User: The target is a helix-turn-helix type 11 domain-containing protein from Marinilactibacillus, or possibly one domain of it.

Target sequence: MSSKKDREQKLLLFLSKKQSYMTSEELSSQLEISRKTVYRIIKDINEAFPKGDLILSEKGRVKILY

Starting minibinder: QRAAAEAEDEEYRRRIIRRILPLIIKAFKVYLQGIEQGESESQRRAALRQKIKEAEGQLSPEEVPLLRRYFREYKRPFFRIFGDPDEEEEEEQ

Folding the sequences together gives this model.
């Protein structure tokens, strides 16, 4: 099983590589986890940051802010 | 009067977020690009520091302390995901 830290690293690296929005379905497929788990990981990442805003989420698509 | 002071504080915080946060996030993206390119941890941290230093040169003297404060606050959770925990403790000293 992948650790939570490993999944967080992979997710952020995929998002930084794209430079654009990715769908939660694309992330689910790439990370081999459920879409529900993708959103949980994103929530956990954002909650650690001061403004809760490292990863922007819009209508089933996500990217690193800016 | 209290409502006016709160509105000024909120506008000040929005200005900080609008100017400073993008610089911080862009600097962290440079670190992430280094991971994909196979750079060492030392090279990635040096590139991050250089990007922040460049950002300081673009800001007013009043904004630089705020950039440094927000960078420190974002660095901690960021390097909890990617960094070496021992290095994070050394920075607190």
């Amino acid at each position: 099983m992948s650790s939570k830290k490993d999944r967080e690293q992979k997710l952020l690296l995929f998002l930084s590589k794209k430079q654009s929005y990715m769908t939660s379905e694309e992330l689910s497929s790439q990370l081999e986890i459920s879409r529900k788990t993708v959103y949980r990981i994103i929530k956990d990442i954002n909650e650690a940051f001061p403004k809760g805003d490292l990863i922007l989420s819009e209508k089933g698509r996500v990217k690193i802010l800016y | 009067q209290r409502a006016a002071a709160e509105a000024e504080d909120e506008e000040y915080r929005r200005r900080i977020i609008r100017r400073i946060l993008p610089l911080i996030i862009k600097a962290f993206k440079v670190y992430l690009q280094g991971i994909e390119q196979g750079e060492s941890e030392s090279q990635r941290r040096a590139a991050l520091r250089q990007k922040i230093k460049e950002a300081e040169g673009q800001l007013s003297p009043e904004e630089v302390p705020l950039l440094r404060r927000y960078f420190r606050e974002y660095k901690r959770p960021f390097f909890r995901i990617f960094g070496d925990p021992d290095e994070e403790e050394e920075e607190e000293q």

Expert: Every structure and outcome here is a computed prediction, with no assay behind it.

User: The first design changes the binder with K29L, L32Y and P77W. K29 touches target I64 and hydrogen-bonds to the Y66 backbone, L32 rests on target L13 and S16, and P77 on target A48 and F49. What happens?

Expert: Predicted affinity decreases sharply, so the start remains the running best. No reliable binding pose emerges. The large rings may crowd the interface, and leucine cannot make lysine's hydrogen bond, but these effects cannot be separated.

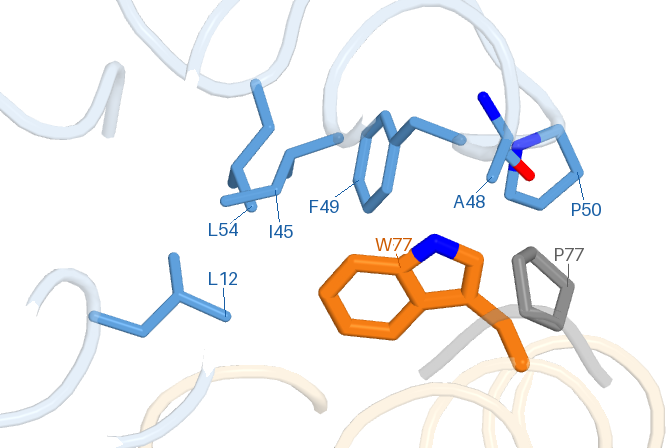
P77W near target A48, F49 and P50, with the old side chain gray, the new one orange and target residues blue. Here and below, any dashes link polar atoms that lie close in one sampled model; some don't hold up in repeat predictions, and the text doesn't count them.

User: What about L32N, R80Q and I81F? Besides L32, this replaces R80, which grazes target K5, and I81, which nestles among target E8, Q9, L12 and I45 while its backbone hydrogen-bonds to Q9.

Expert: That is a large predicted loss, again with no dependable pose. Asparagine may be too polar beside target L13, or phenylalanine too bulky for I81's niche.

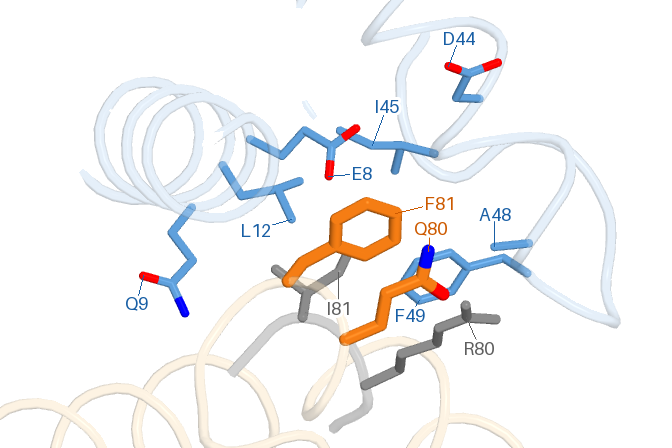
I81F and R80Q with target E8, Q9, L12 and I45.

User: And L21M with Y70E? In the binder's first helix, L21 lies against target Y66; in its third, Y70 brushes target K51.

Expert: Predicted affinity is essentially unchanged, and the start stays. M21 keeps the Y66 contact and E70 forms a salt bridge with K51, while binder K29 loses its hydrogen bond. These effects may cancel, or each may matter little.

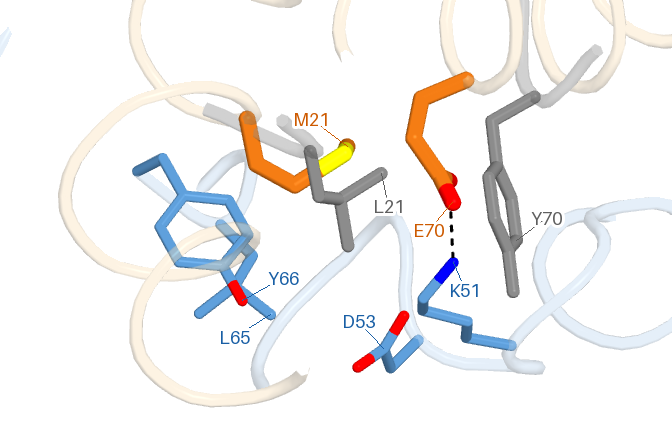
L21M and Y70E with target K51 and Y66.

User: How do L32V and I35T fare? Both old residues lean on target L13 from the first helix.

Expert: They are expected to hurt and are dropped. The binder's placement becomes uncertain; a shorter side chain and a more polar one plausibly cover L13 less well.

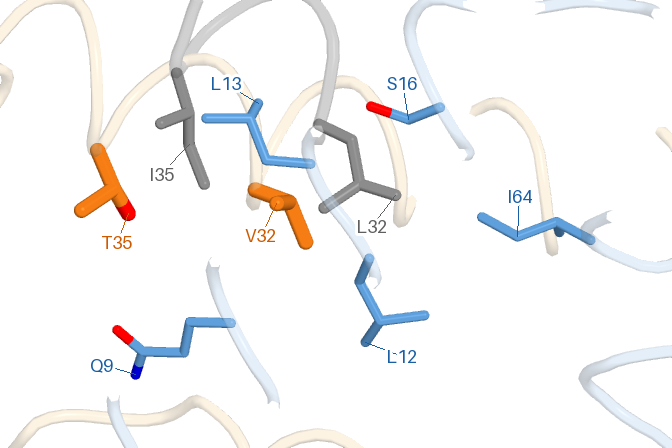
L32V and I35T with target L12, L13 and S16.

User: Next come F78L and I81V in the third helix, where F78 meets target F49 and I81 fills its niche by target L12 and I45.

Expert: The result is a predicted loss. L78 has no consistent target contact, and V81 keeps only E8. Binder L32 trades target S16 for L12, and binder F82 leaves target L13. The smaller side chains probably underfill this hydrophobic surface.

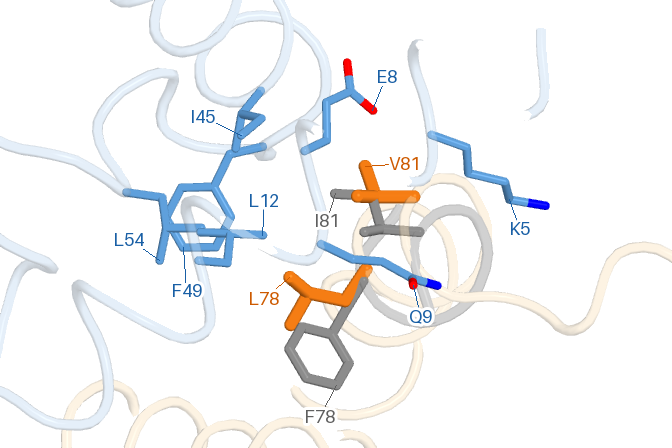
F78L and I81V with target E8, L12, I45 and F49.

User: What of I25T, E41P and Y74R? I25 touches target Y66, Y74 lies on target F49 and P50, and E41, in the second helix, has no regular contact.

Expert: Predicted affinity falls steeply, and no pose can be trusted. Both contact residues become more polar, and proline could disturb the second helix, so the cause is ambiguous.

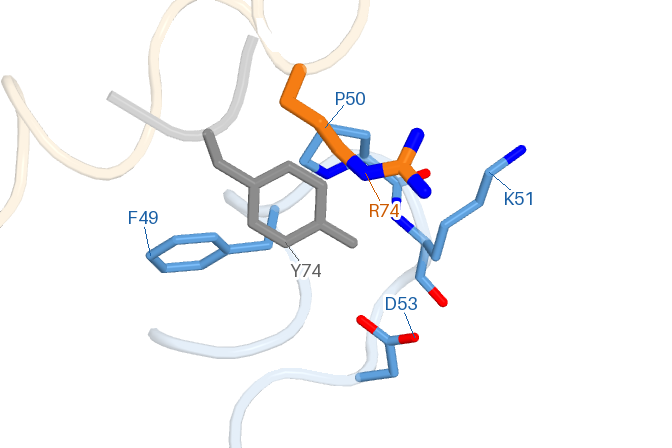
Y74R, laid onto the earlier design's pose, with target F49, P50 and K51.

User: Consider I17L, L21R and K26R, all in the first helix. I17 grazes target Y66, L21 rests against it, and K26 makes no lasting contact.

Expert: This is a predicted gain, and it becomes the running best with all three changes. R21 keeps Y66 and adds a salt bridge to target D53, while binder I25 gains target L54. L17 only brushes target K51, and R26 target Y66. Arginine looks the likeliest contributor at 21, offering a nonpolar stem to the ring and a charged tip to the acid, though it is not tested alone.

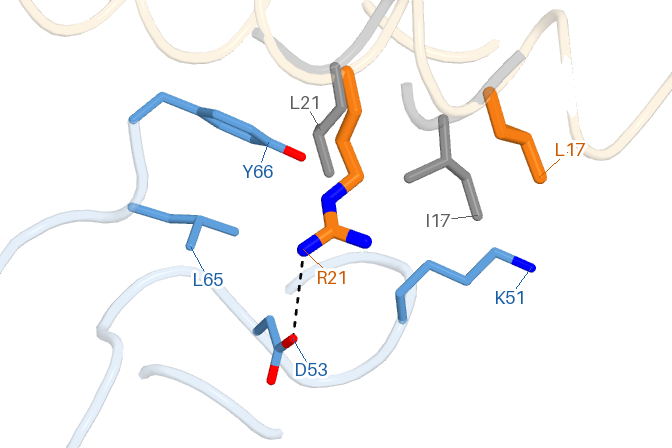
L21R and I17L with target K51, D53 and Y66.

User: On that background, what do K29R, E73R and I81V do? K29 holds target I64 and the Y66 backbone, E73 skims target P50, and I81 occupies its niche.

Expert: They are expected to hurt badly, leaving the running best in place. With no credible pose, the reason is unclear, although I81V also appears in an earlier predicted loss.

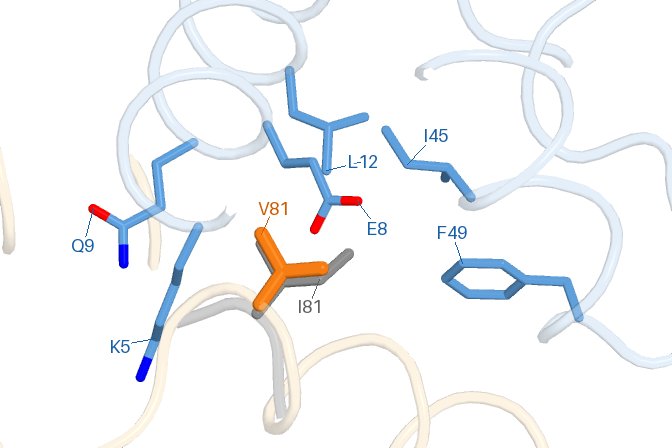
I81V with target E8, Q9, L12 and I45.

User: How about R21F and Q33E? R21 pairs with target D53 and touches Y66, while Q33 lightly meets target S16 and Q19.

Expert: Predicted affinity decreases greatly. F21 touches target K51, D53 and Y66 but cannot form the salt bridge. E33 has no stable contact, and binder I25 slips off target L54 and L65. A ring seems a poor substitute for the charge, though Q33E may contribute.

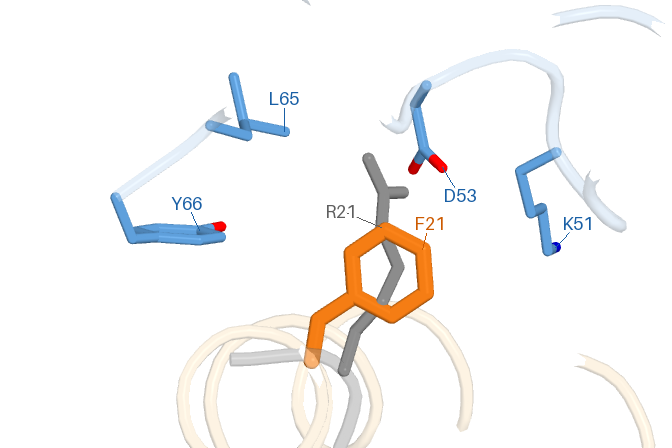
R21F with target K51, D53 and Y66.

User: And I25M with Q33M? I25 now sits against target L54, L65 and Y66, and Q33 is at the interface's edge.

Expert: A large predicted loss follows. M25 keeps L54 and Y66 but loses L65, and M33 makes no consistent contact. Binder R21 gains a hydrogen bond to the target L65 backbone, but binder K29 loses both its partners. Branched isoleucine may seat the helix better than flexible methionine.

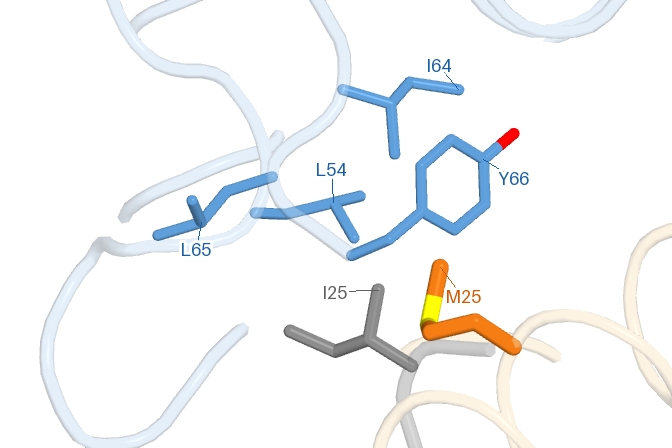
I25M with target L54, I64, L65 and Y66.

User: What happens with P22R and G83P? P22 touches target Y66, and G83, in the loop after the third helix, hydrogen-bonds through its backbone to target K5.

Expert: Predicted affinity increases, and both changes join the running best. R22 still touches Y66, while P83 loses the hydrogen bond and only grazes target K5 and Q9. The contacts do not explain the gain. Removing a helical proline or stiffening the loop might favor the bound shape.

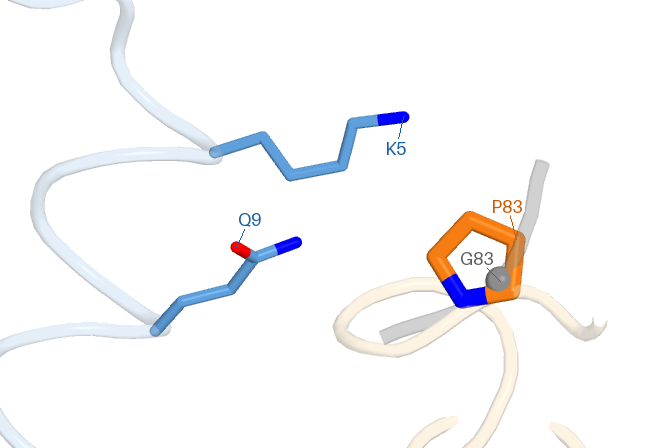
G83P with target K5 and Q9.

User: Now K29V and E36A? K29 has its hold on target I64 and the Y66 backbone, and E36 lies against target K17.

Expert: The pair is expected to hurt and is not kept. V29 touches Y66 without the hydrogen bond or I64, A36 hardly reaches K17, and binder I81 loses target I45. Binder R21 gains hydrogen bonds to the target K51 and D53 backbones, and binder R26 settles on Y66, but apparently these do not make up for losing two long polar side chains.

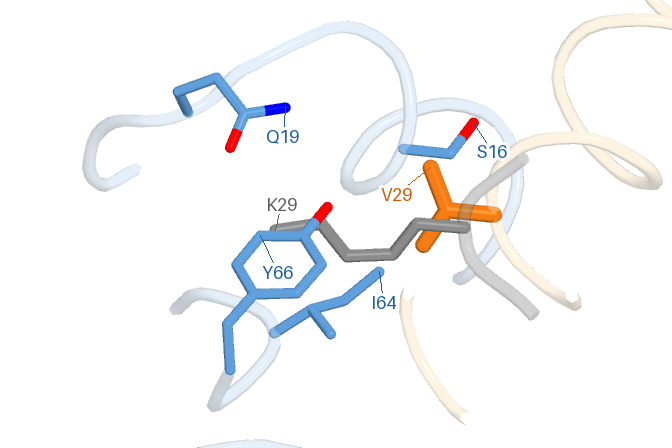
K29V with target I64 and Y66.

User: What about R22I, I25M and I35V? R22 touches target Y66, I25 target L54, L65 and Y66, and I35 target L13.

Expert: The predicted loss is large. I22 leaves Y66 and M25 again misses L65. V35 keeps L13, while binder K29 and L32 gain contact with target Y66 and L13, respectively. The repeat casts suspicion on I25M without isolating it.

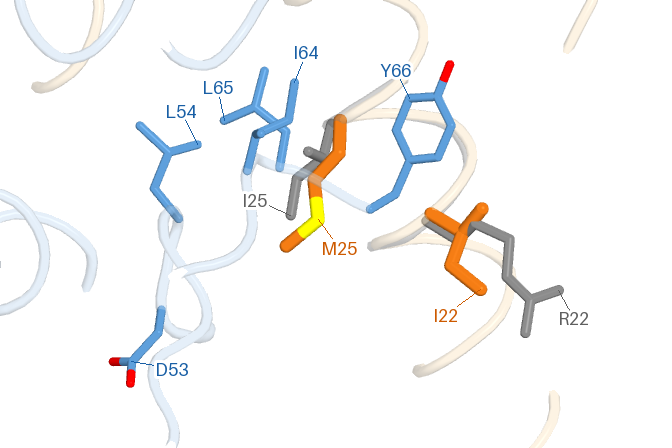
I25M and R22I with target L54, L65 and Y66.

User: How do L17I, E36N and P77A do? L17 currently has no regular contact, E36 lies against target K17, and P77 rests on target A48 and F49.

Expert: They are expected to help, and all three enter the running best. N36 touches target L13 and K17 and hydrogen-bonds to S16 and the L13 backbone, while binder L32 also settles against L13. A77 keeps proline's partners, and I17 grazes target K51. The short amide plausibly anchors this end of the first helix, and alanine may steady the third; the credit cannot be divided.

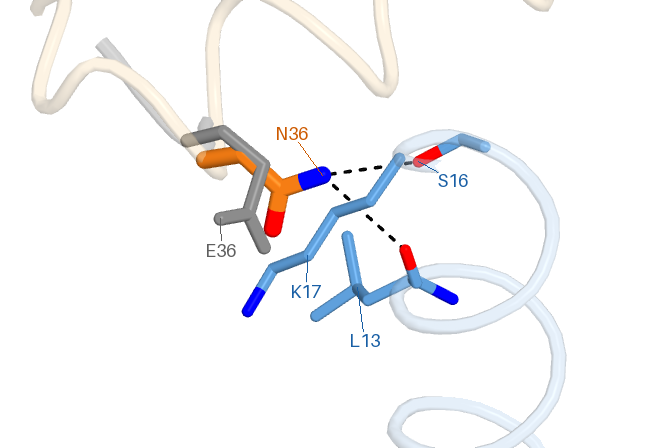
E36N with target L13, S16 and K17.

User: And Y74W with E88L? Y74 lies on target F49 and P50, while E88, in the binder's tail, has no lasting contact.

Expert: Predicted affinity drops markedly. W74 keeps both partners, reaches target L54 and hydrogen-bonds to the P50 backbone, and L88 remains unengaged. However, binder R21 loses target K51 and its salt bridge to D53. The larger ring may gain its contacts at R21's expense.

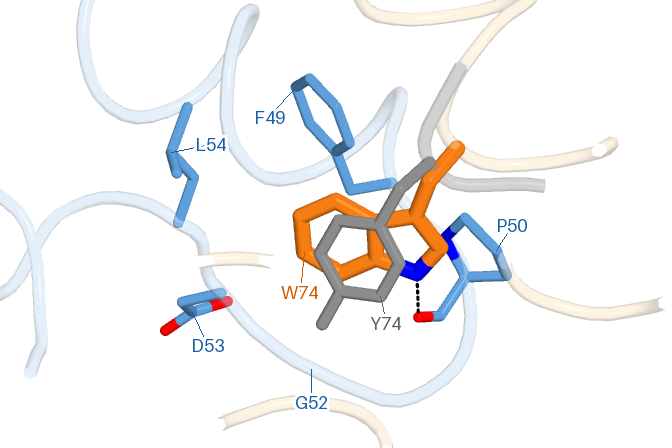
Y74W with target F49, P50, D53 and L54.

User: What if Y74W comes with K29V and E73L? Y74 starts on target F49 and P50, K29 on target I64 and the Y66 backbone, and E73 just touches target P50.

Expert: This too is a large predicted loss, so the running best stands. W74 makes the same contacts, L73 rests on P50, and V29 touches I64 and Y66 without the hydrogen bond. Binder Y70 gains target K51, and binder N36 loses some contact with target L13. R21 hydrogen-bonds to the K51 backbone but again loses its salt bridge, suggesting that tryptophan disrupts that pairing.

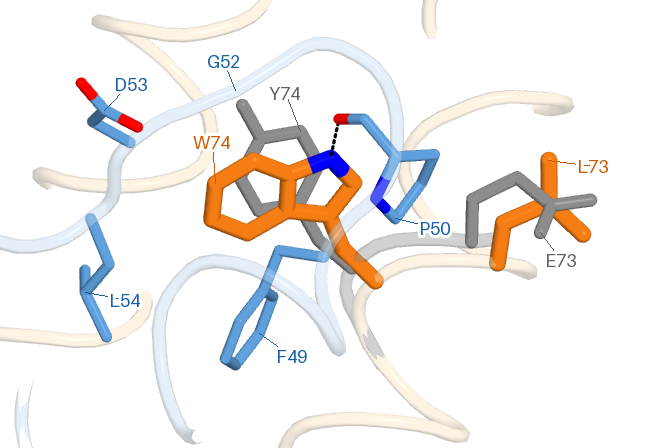
Y74W and E73L with target F49, P50, D53 and L54.

User: Which design is best overall?

Expert: The one carrying L21R, P22R, K26R, E36N, P77A and G83P, with position 17 back at isoleucine. It shows a large predicted gain over the start, and its interface is modelled with confidence.

Final sequence: QRAAAEAEDEEYRRRIIRRIRRLIIRAFKVYLQGINQGESESQRRAALRQKIKEAEGQLSPEEVPLLRRYFREYKRAFFRIFPDPDEEEEEEQ

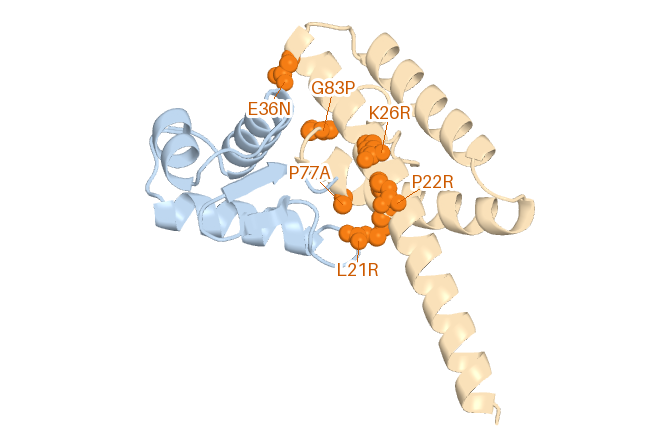
The final complex, with the target pale blue, the binder pale orange and side chains that differ from the start as orange spheres.

User: What does this target want from a binder?

Expert: The predictions favor closely fitted hydrophobic side chains bordered by polar anchors, though changes always come in groups, so each preference is an inference.

In the binder's first helix, they favor I25 against target L54, L65 and Y66, with L32 and I35 covering target L13. Around these sit R21, pairing with target D53; R22, on target Y66; K29, reaching the Y66 backbone; and N36, hydrogen-bonding to target S16 and the L13 backbone.

In and just after the binder's third helix, they favor aromatic Y74 and F78 on target F49, a small residue at 77 beside target A48, I81 between target L12 and I45, and F82 over target L12 and L13.

They disfavor shrinking the hydrophobic residues or making them polar, methionine at 25, replacing K29, and bulkier rings at 32, 74, 77 or 81. Extra contacts are not expected to help in themselves, especially when they cost the salt bridge to target D53.